A nanobody against a Pseudomonas molybdopterin-binding domain protein

An aspartate in a loop, with aromatic side chains nearby, marked this site on a Pseudomonas oxidoreductase molybdopterin-binding domain-containing protein. All structures and binding outcomes described here were computed predictions, not measurements.

Target: MSLQRHFWAMMAIVMLPALALAGGDAYPVDRPALILHLSDDQTVQLTLQDLAKLPKRSLTVQDSPNSAPIVWTGVDAEALFNSLNVQLPPFKRLRLEALNLYSALLPRSDIEKFHPIIAYSRDGQSVPVHESGPLFWIYPFDDYPELRTQIYYSRAVWQLSDIYFE

Starting nanobody: EVQLAESGGGLVEPGGSLRLSCAASGRTSSIAIMGWGRQAPGKQRELVATILNAGNTNYVDSVKGRFTISRDNAKNTVYLQMNSLKPEDTAVYYCNAWLARGRFTGKESWGQGTQVTVSS

Backbone model:
Amino acid sequence: MSLQRHFWAMMAIVMLPALALAGGDAYPVDRPALILHLSDDQTVQLTLQDLAKLPKRSLTVQDSPNSAPIVWTGVDAEALFNSLNVQLPPFKRLRLEALNLYSALLPRSDIEKFHPIIAYSRDGQSVPVHESGPLFWIYPFDDYPELRTQIYYSRAVWQLSDIYFE
Amino acid sequence: EVQLAESGGGLVEPGGSLRLSCAASGRTSSIAIMGWGRQAPGKQRELVATILNAGNTNYVDSVKGRFTISRDNAKNTVYLQMNSLKPEDTAVYYCNAWLARGRFTGKESWGQGTQVTVSS
């Protein structure tokens, strides 16, 4: 009797982490969410908890004509890169990849000129994978009218999962 | 919102071919991206190929050169031509669509899946 209860309890303990990871819309805050590829053999994995420890920055952008603006909160991309305890190799561009296989190339100058953010919050809420989360690459579109073209809209990658320094 | 109907799965020997189809119905005018994912036994579901409305395609490395995604825009139907099939391609294949709600917002939809089994 008691040995079967201990056996079931141990099986339940083994399954609880998997159920917690599978059970909600929210991306688990301690699961790797962003992978930085510094070289073919060197990566840095970051969780939402890791990103939330860095200084916050918010951007307000218009999502579509006649809609309310969206407030995105996240980390300045350059601030994230500078916070790493490793030396970045020289790079001329980033390749951004999304969970849905979308990818975009952007020049290093975008970071220096426009200061895009890696956002983990939309209007104060985390964003689930099925609603294009958990991470977004967002430019300050309202601050720089020149960004309001398809070129820069295509660089605003939703479901951001990977960044390659090239 | 949208309904996705897959067909074309089956049993095939290694080196063989299959063609999957996915017809979208409902509010199809908001579809921005269509694609195919798969879930092998004991593994997480992964997207393998996507196609934008403009025709741009993307593939994971494991299927490049063997799989071809294509789209009939008039019918909102996407196809996956799978050639040179390997046992590791065995999975349930799911049609996938992204519905644009705005420039930076969207919602994902998945079909019911079709089984592809590659074995000798």

Numbering runs sequentially along each chain, without an antibody scheme. Initially, the binder's CDR3 loop hydrogen-bonded to that aspartate, Asp63, while its CDR2 and framework covered target Asn100, Leu101 and Tyr102. Each mutant was built on and compared with the baseline, the best design up to then.

1. Changing asparagine 58 to glycine in CDR2 was expected to enhance affinity. The asparagine had rested on target Leu101, which glycine only grazed. Binder Thr50 gained a hydrogen bond to the target's Asn100 backbone, so removing the side chain may have let CDR2 settle better. The change was kept.

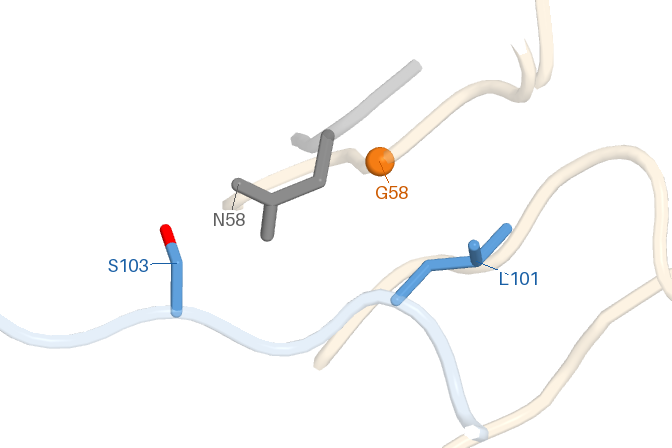
Asparagine 58 to glycine near target Leu101 and Ser103, with the old side chain gray, the new one orange and target residues blue. Dashes in these pictures mark polar contacts in a single prediction; some don't hold up in repeat predictions, and the text doesn't count them.

2. Changing glycine 102 to arginine in CDR3 was expected to reduce affinity sharply. Glycine had skimmed target Asp63, and arginine added only glancing contacts nearby. Binder residues 103 to 105 each lost a hydrogen bond to Asp63, suggesting that the loop needed glycine's flexibility or small size.

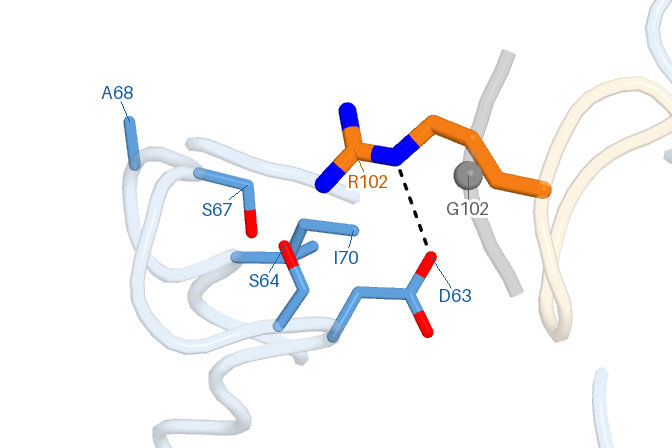
Glycine 102 to arginine beside target Asp63, Ser67, Ala68 and Ile70.

3. A mutant combining leucine 52 to valine, arginine 103 to asparagine, phenylalanine 104 to asparagine and threonine 105 to tryptophan was expected to be a much weaker binder. No reliable pose emerged. The three original CDR3 residues had all hydrogen-bonded to target Asp63, and a polar residue at 104 probably suited its hydrophobic surroundings poorly, but no single change could be blamed.

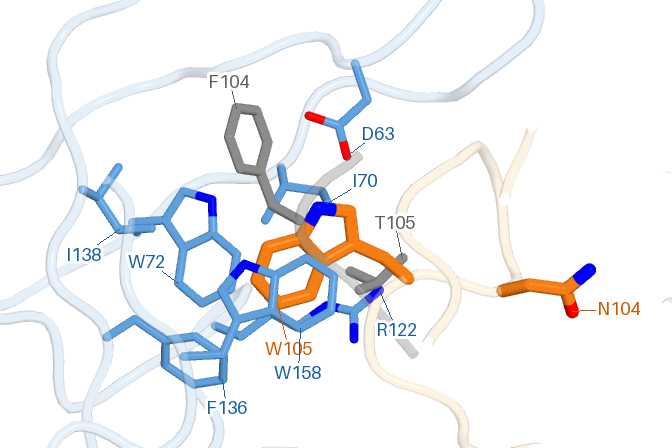
Threonine 105 to tryptophan and phenylalanine 104 to asparagine, with target Asp63, Trp72 and Phe136.

4. Together, isoleucine 33 to glutamate, glycine 102 to glutamine, arginine 103 to phenylalanine and lysine 107 to serine were expected to reduce affinity greatly. The binder could not be placed with confidence. Of the replaced residues, only Arg103 had made substantial contacts, with target Asp63 and Tyr153. Altering it and the adjacent glycine may have unsettled CDR3.

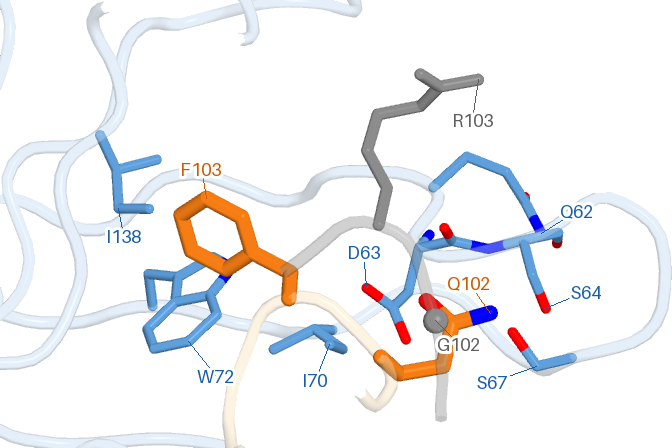
Arginine 103 to phenylalanine and glycine 102 to glutamine, overlaid on the earlier pose near target Gln62 and Asp63.

5. Leucine 52 to tyrosine, tyrosine 59 to isoleucine and arginine 103 to leucine gave an expected weaker binder. The new tyrosine hydrogen-bonded to the target backbone at Asn100 and Tyr102, and position 59 stayed peripheral. The binder's Leu103 still lay against target Tyr153 but kept only part of arginine's hydrogen bonding to Asp63, a loss that may have outweighed the gains.

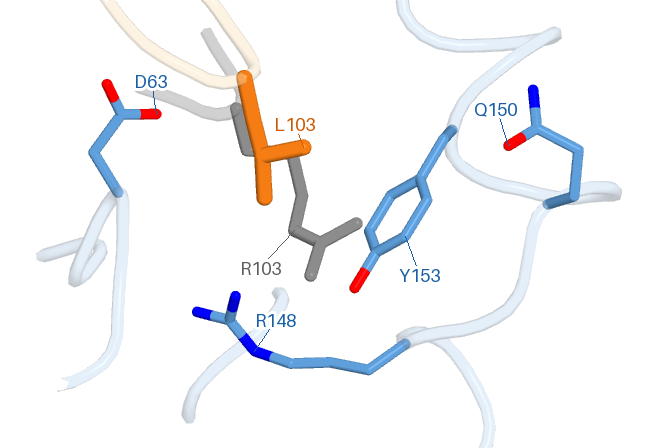
Arginine 103 to leucine among target Asp63, Arg148 and Tyr153.

6. Changing glycine 106 to alanine in CDR3 was expected to make a stronger binder. A backbone hydrogen bond to target Ser132 gave way to packing on Trp158, and binder Thr105 gained a backbone bond to Asp63. The methyl group plausibly steadied the loop against the tryptophan ring. This became the baseline.

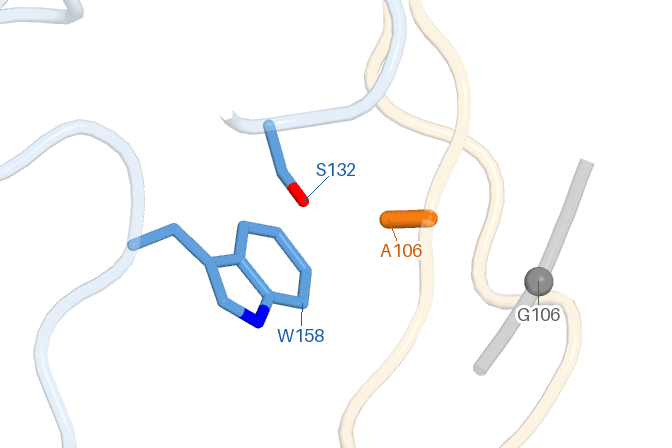
Glycine 106 to alanine beside target Ser132 and Trp158.

7. With leucine 52 changed to arginine, predicted affinity stayed about the same. Both side chains lay against target Tyr102, suggesting that arginine's aliphatic stem could substitute for leucine while its charge added little. Leucine was retained.

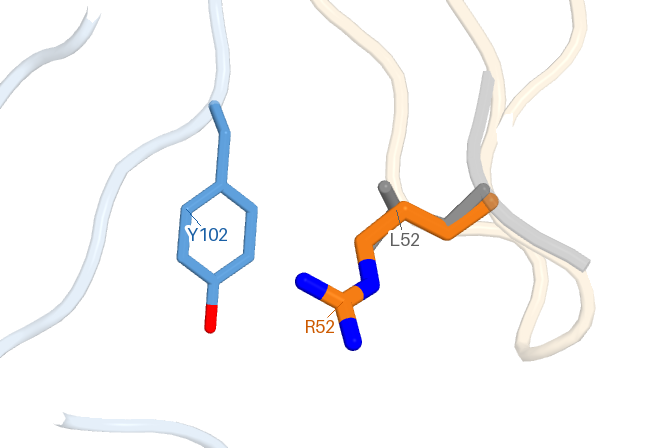
Leucine 52 to arginine next to target Tyr102.

8. The combination of leucine 52 to threonine, glycine 58 to tryptophan, tryptophan 98 to threonine and lysine 107 to threonine was expected to bind far more weakly. Its pose was unresolved. Binder Trp98 had covered target His130, Glu131, Ser132 and Gln159. Losing that ring or crowding position 58 could each have contributed.

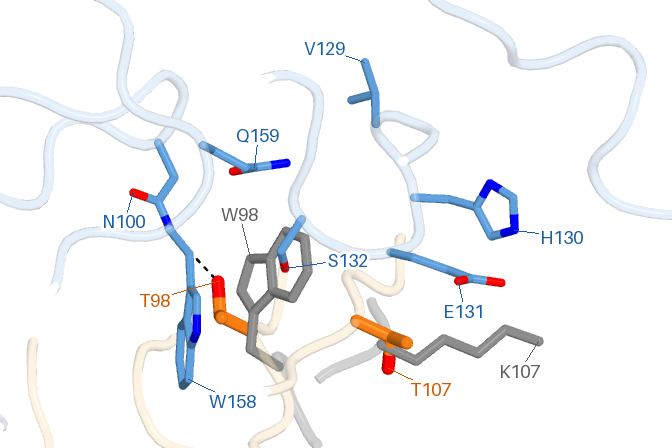
Tryptophan 98 to threonine and lysine 107 to threonine near target His130, Ser132 and Gln159.

9. Changing phenylalanine 104 to valine was expected to reduce affinity steeply. The ring had reached into a hydrophobic pocket, touching target Val61, Phe136, Ile138, Phe141 and Tyr153. Valine packed only on Phe141, and binder Thr105 lost its backbone bond to Asp63. In this baseline, the smaller side chain apparently left the pocket underfilled.

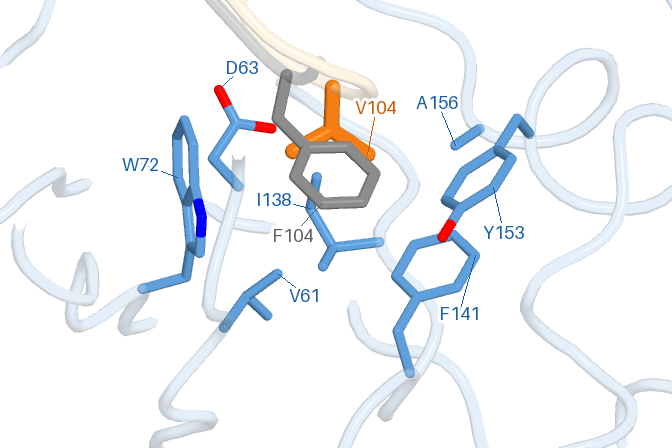
Phenylalanine 104 to valine among target Val61, Ile138, Phe141 and Tyr153.

10. A much weaker binder was expected from glycine 58 to asparagine, threonine 105 to isoleucine and alanine 106 to glycine. The pose moved, and the restored asparagine bonded to the target's Leu101 backbone. Isoleucine, lacking a hydroxyl, exchanged threonine's bonds with target Asp63 for packing on Ile70, while glycine gave up the packing on Trp158. Two earlier gains were also undone, so the costs could not be separated.

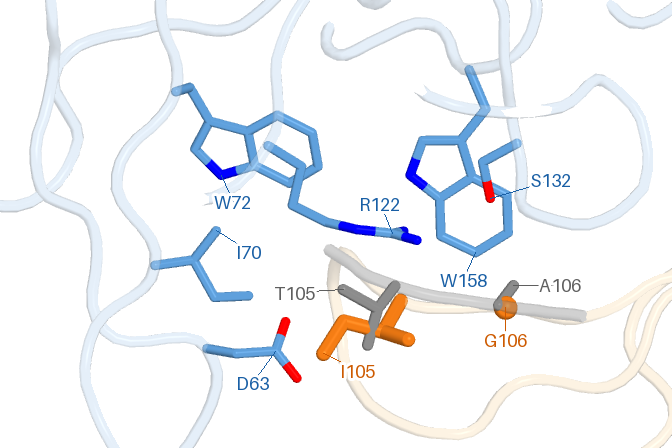
Threonine 105 to isoleucine and alanine 106 to glycine, with target Asp63, Ile70 and Trp158.

11. Leucine 52 to glutamine, tryptophan 98 to phenylalanine, lysine 107 to arginine and glutamate 108 to methionine were jointly expected to enhance affinity. In a shifted pose, glutamine still met target Tyr102, phenylalanine kept only the Gln159 contact, and arginine remained marginal. Methionine preserved the backbone pairing with target His130 and added Val129, a natural partner for a nonpolar chain. Binder Ala106 also bonded to target Ser132. All four changes were carried forward, their individual contributions unknown.

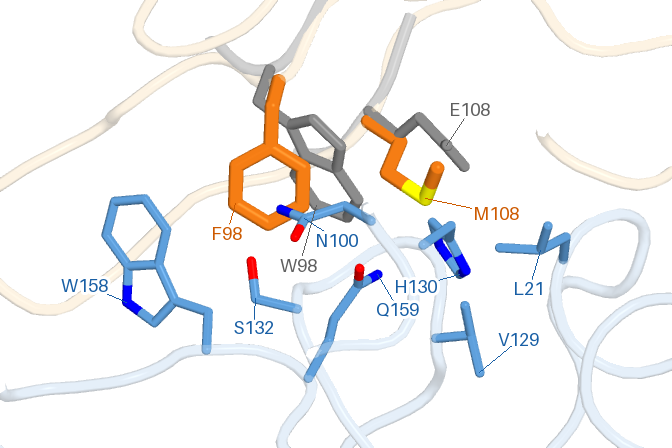
Tryptophan 98 to phenylalanine and glutamate 108 to methionine near target Val129, His130 and Gln159.

12. On this baseline, phenylalanine 104 to valine was expected to reduce affinity, though less severely than before. Valine retained much of the pocket, losing target Gln62 and Tyr153 but gaining packing on Asp63 and Trp72. Binder Arg101 came close to target Arg122, and repulsion between them may have added to the cost.

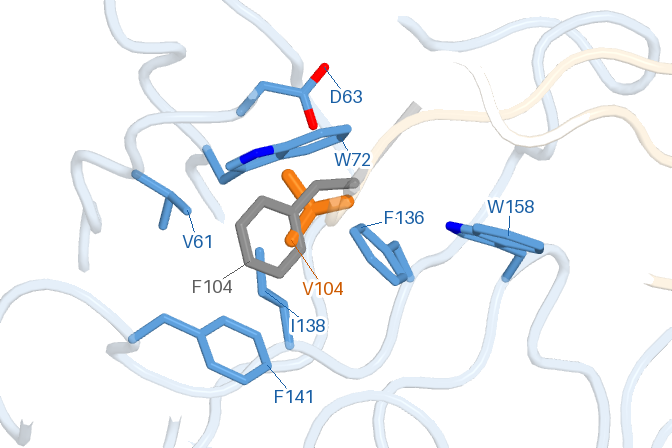
Phenylalanine 104 to valine with target Val61, Trp72, Phe136 and Phe141.

13. A mutant carrying glycine 55 to asparagine, alanine 100 to leucine and phenylalanine 104 to valine was expected to be a stronger binder. Position 55 made no stable contact either way. Leucine packed on target Trp158, which alanine had only brushed, and binder Ile33 joined it. Valine touched target Val61, Phe136, Phe141 and Tyr153. Since valine alone had been unfavorable, its companions presumably compensated, most plausibly by covering Trp158. All three entered the baseline.

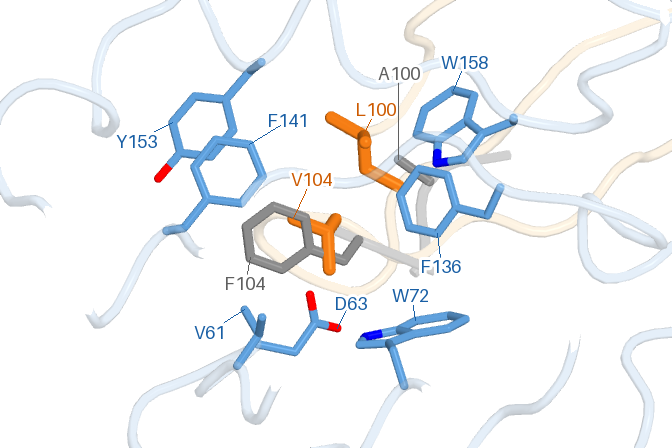
Phenylalanine 104 to valine and alanine 100 to leucine, with target Phe141, Tyr153 and Trp158.

14. Alanine 32 to isoleucine, phenylalanine 98 to leucine and alanine 106 to glutamine were expected to reduce affinity drastically. No dependable pose was found. All three original residues had touched target Trp158, so enlarging both alanines while removing an aromatic ring probably spoiled a close fit.

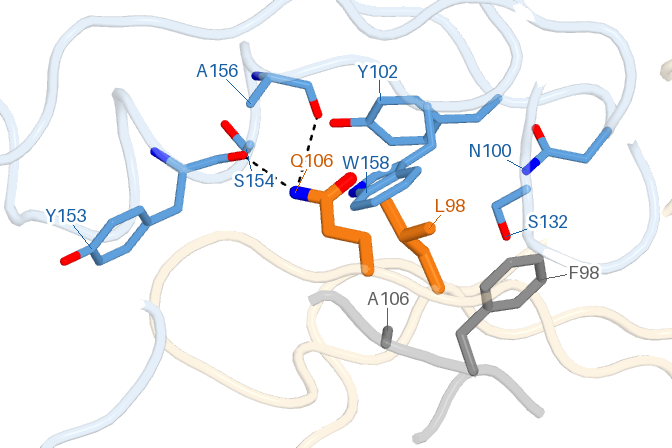
Alanine 106 to glutamine and phenylalanine 98 to leucine near target Asn100, Ser132 and Trp158.

15. Changing threonine 105 to isoleucine alone was expected to give a far weaker binder, and left the pose uncertain. Threonine had bonded to target Asp63 through both backbone and side chain while resting on Trp72. Isoleucine is similarly branched but larger and nonpolar, which pointed to a need for the compact hydroxyl-bearing side chain.

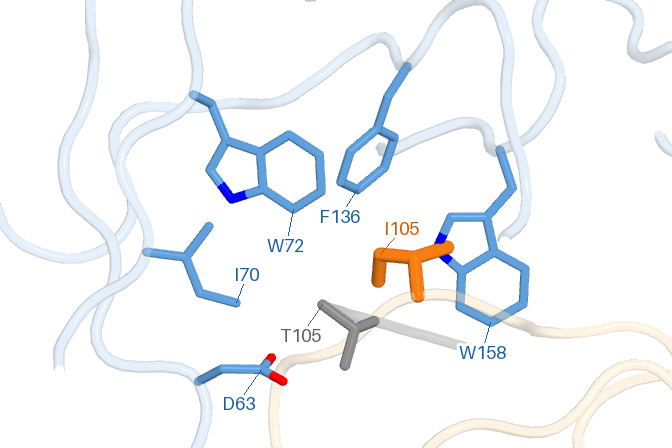
Threonine 105 to isoleucine, overlaid on the earlier pose beside target Asp63 and Trp72.

16. Changing arginine 107 to tyrosine was expected to leave affinity essentially unchanged. Arginine had lightly touched target His130, Glu131 and Ser132. Tyrosine packed on Glu131 without evident benefit, as might happen at an interface edge, and was not kept.

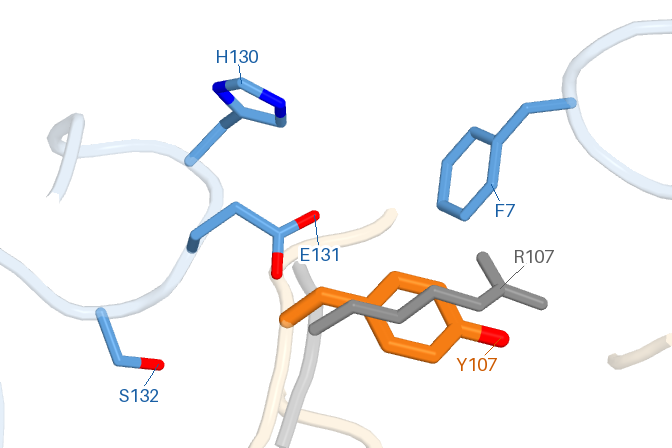
Arginine 107 to tyrosine near target His130, Glu131 and Ser132.

The best design was mutant 13, which combined the changes from mutants 1, 6, 11 and 13. Its interface was confidently modelled, and it was expected to bind much more strongly than the starting nanobody.

Final nanobody: EVQLAESGGGLVEPGGSLRLSCAASGRTSSIAIMGWGRQAPGKQRELVATIQNANNTGYVDSVKGRFTISRDNAKNTVYLQMNSLKPEDTAVYYCNAFLLRGRVTARMSWGQGTQVTVSS

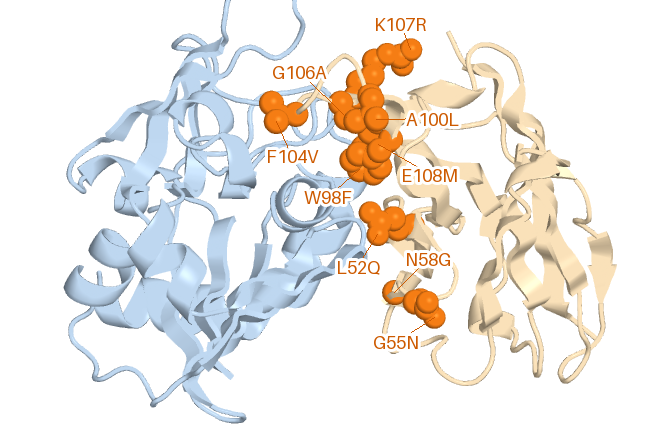
The final complex, with the target pale blue, the binder pale orange and side chains differing from the start as orange spheres.

The predictions favored a CDR3 anchored on target Asp63, with glycine at binder position 102, arginine at 103 and threonine at 105. In the final model, that arginine also formed a salt bridge with target Asp142. Position 104 suited a hydrophobic side chain facing target Val61, Phe136, Phe141 and Tyr153: phenylalanine was preferred in direct comparisons, and valine succeeded only alongside other changes.

Around target Trp158, the predictions favored nonpolar cover from binder Ala32, Ile33, Leu100 and Ala106, with an aromatic residue at 98. They also favored glycine at 58 and accommodated methionine at 108, while 52 and 107 tolerated some variety. The changes to avoid were those that disrupted hydrogen bonds to target Asp63, shrank residue 104 without compensation, or appeared to crowd Trp158.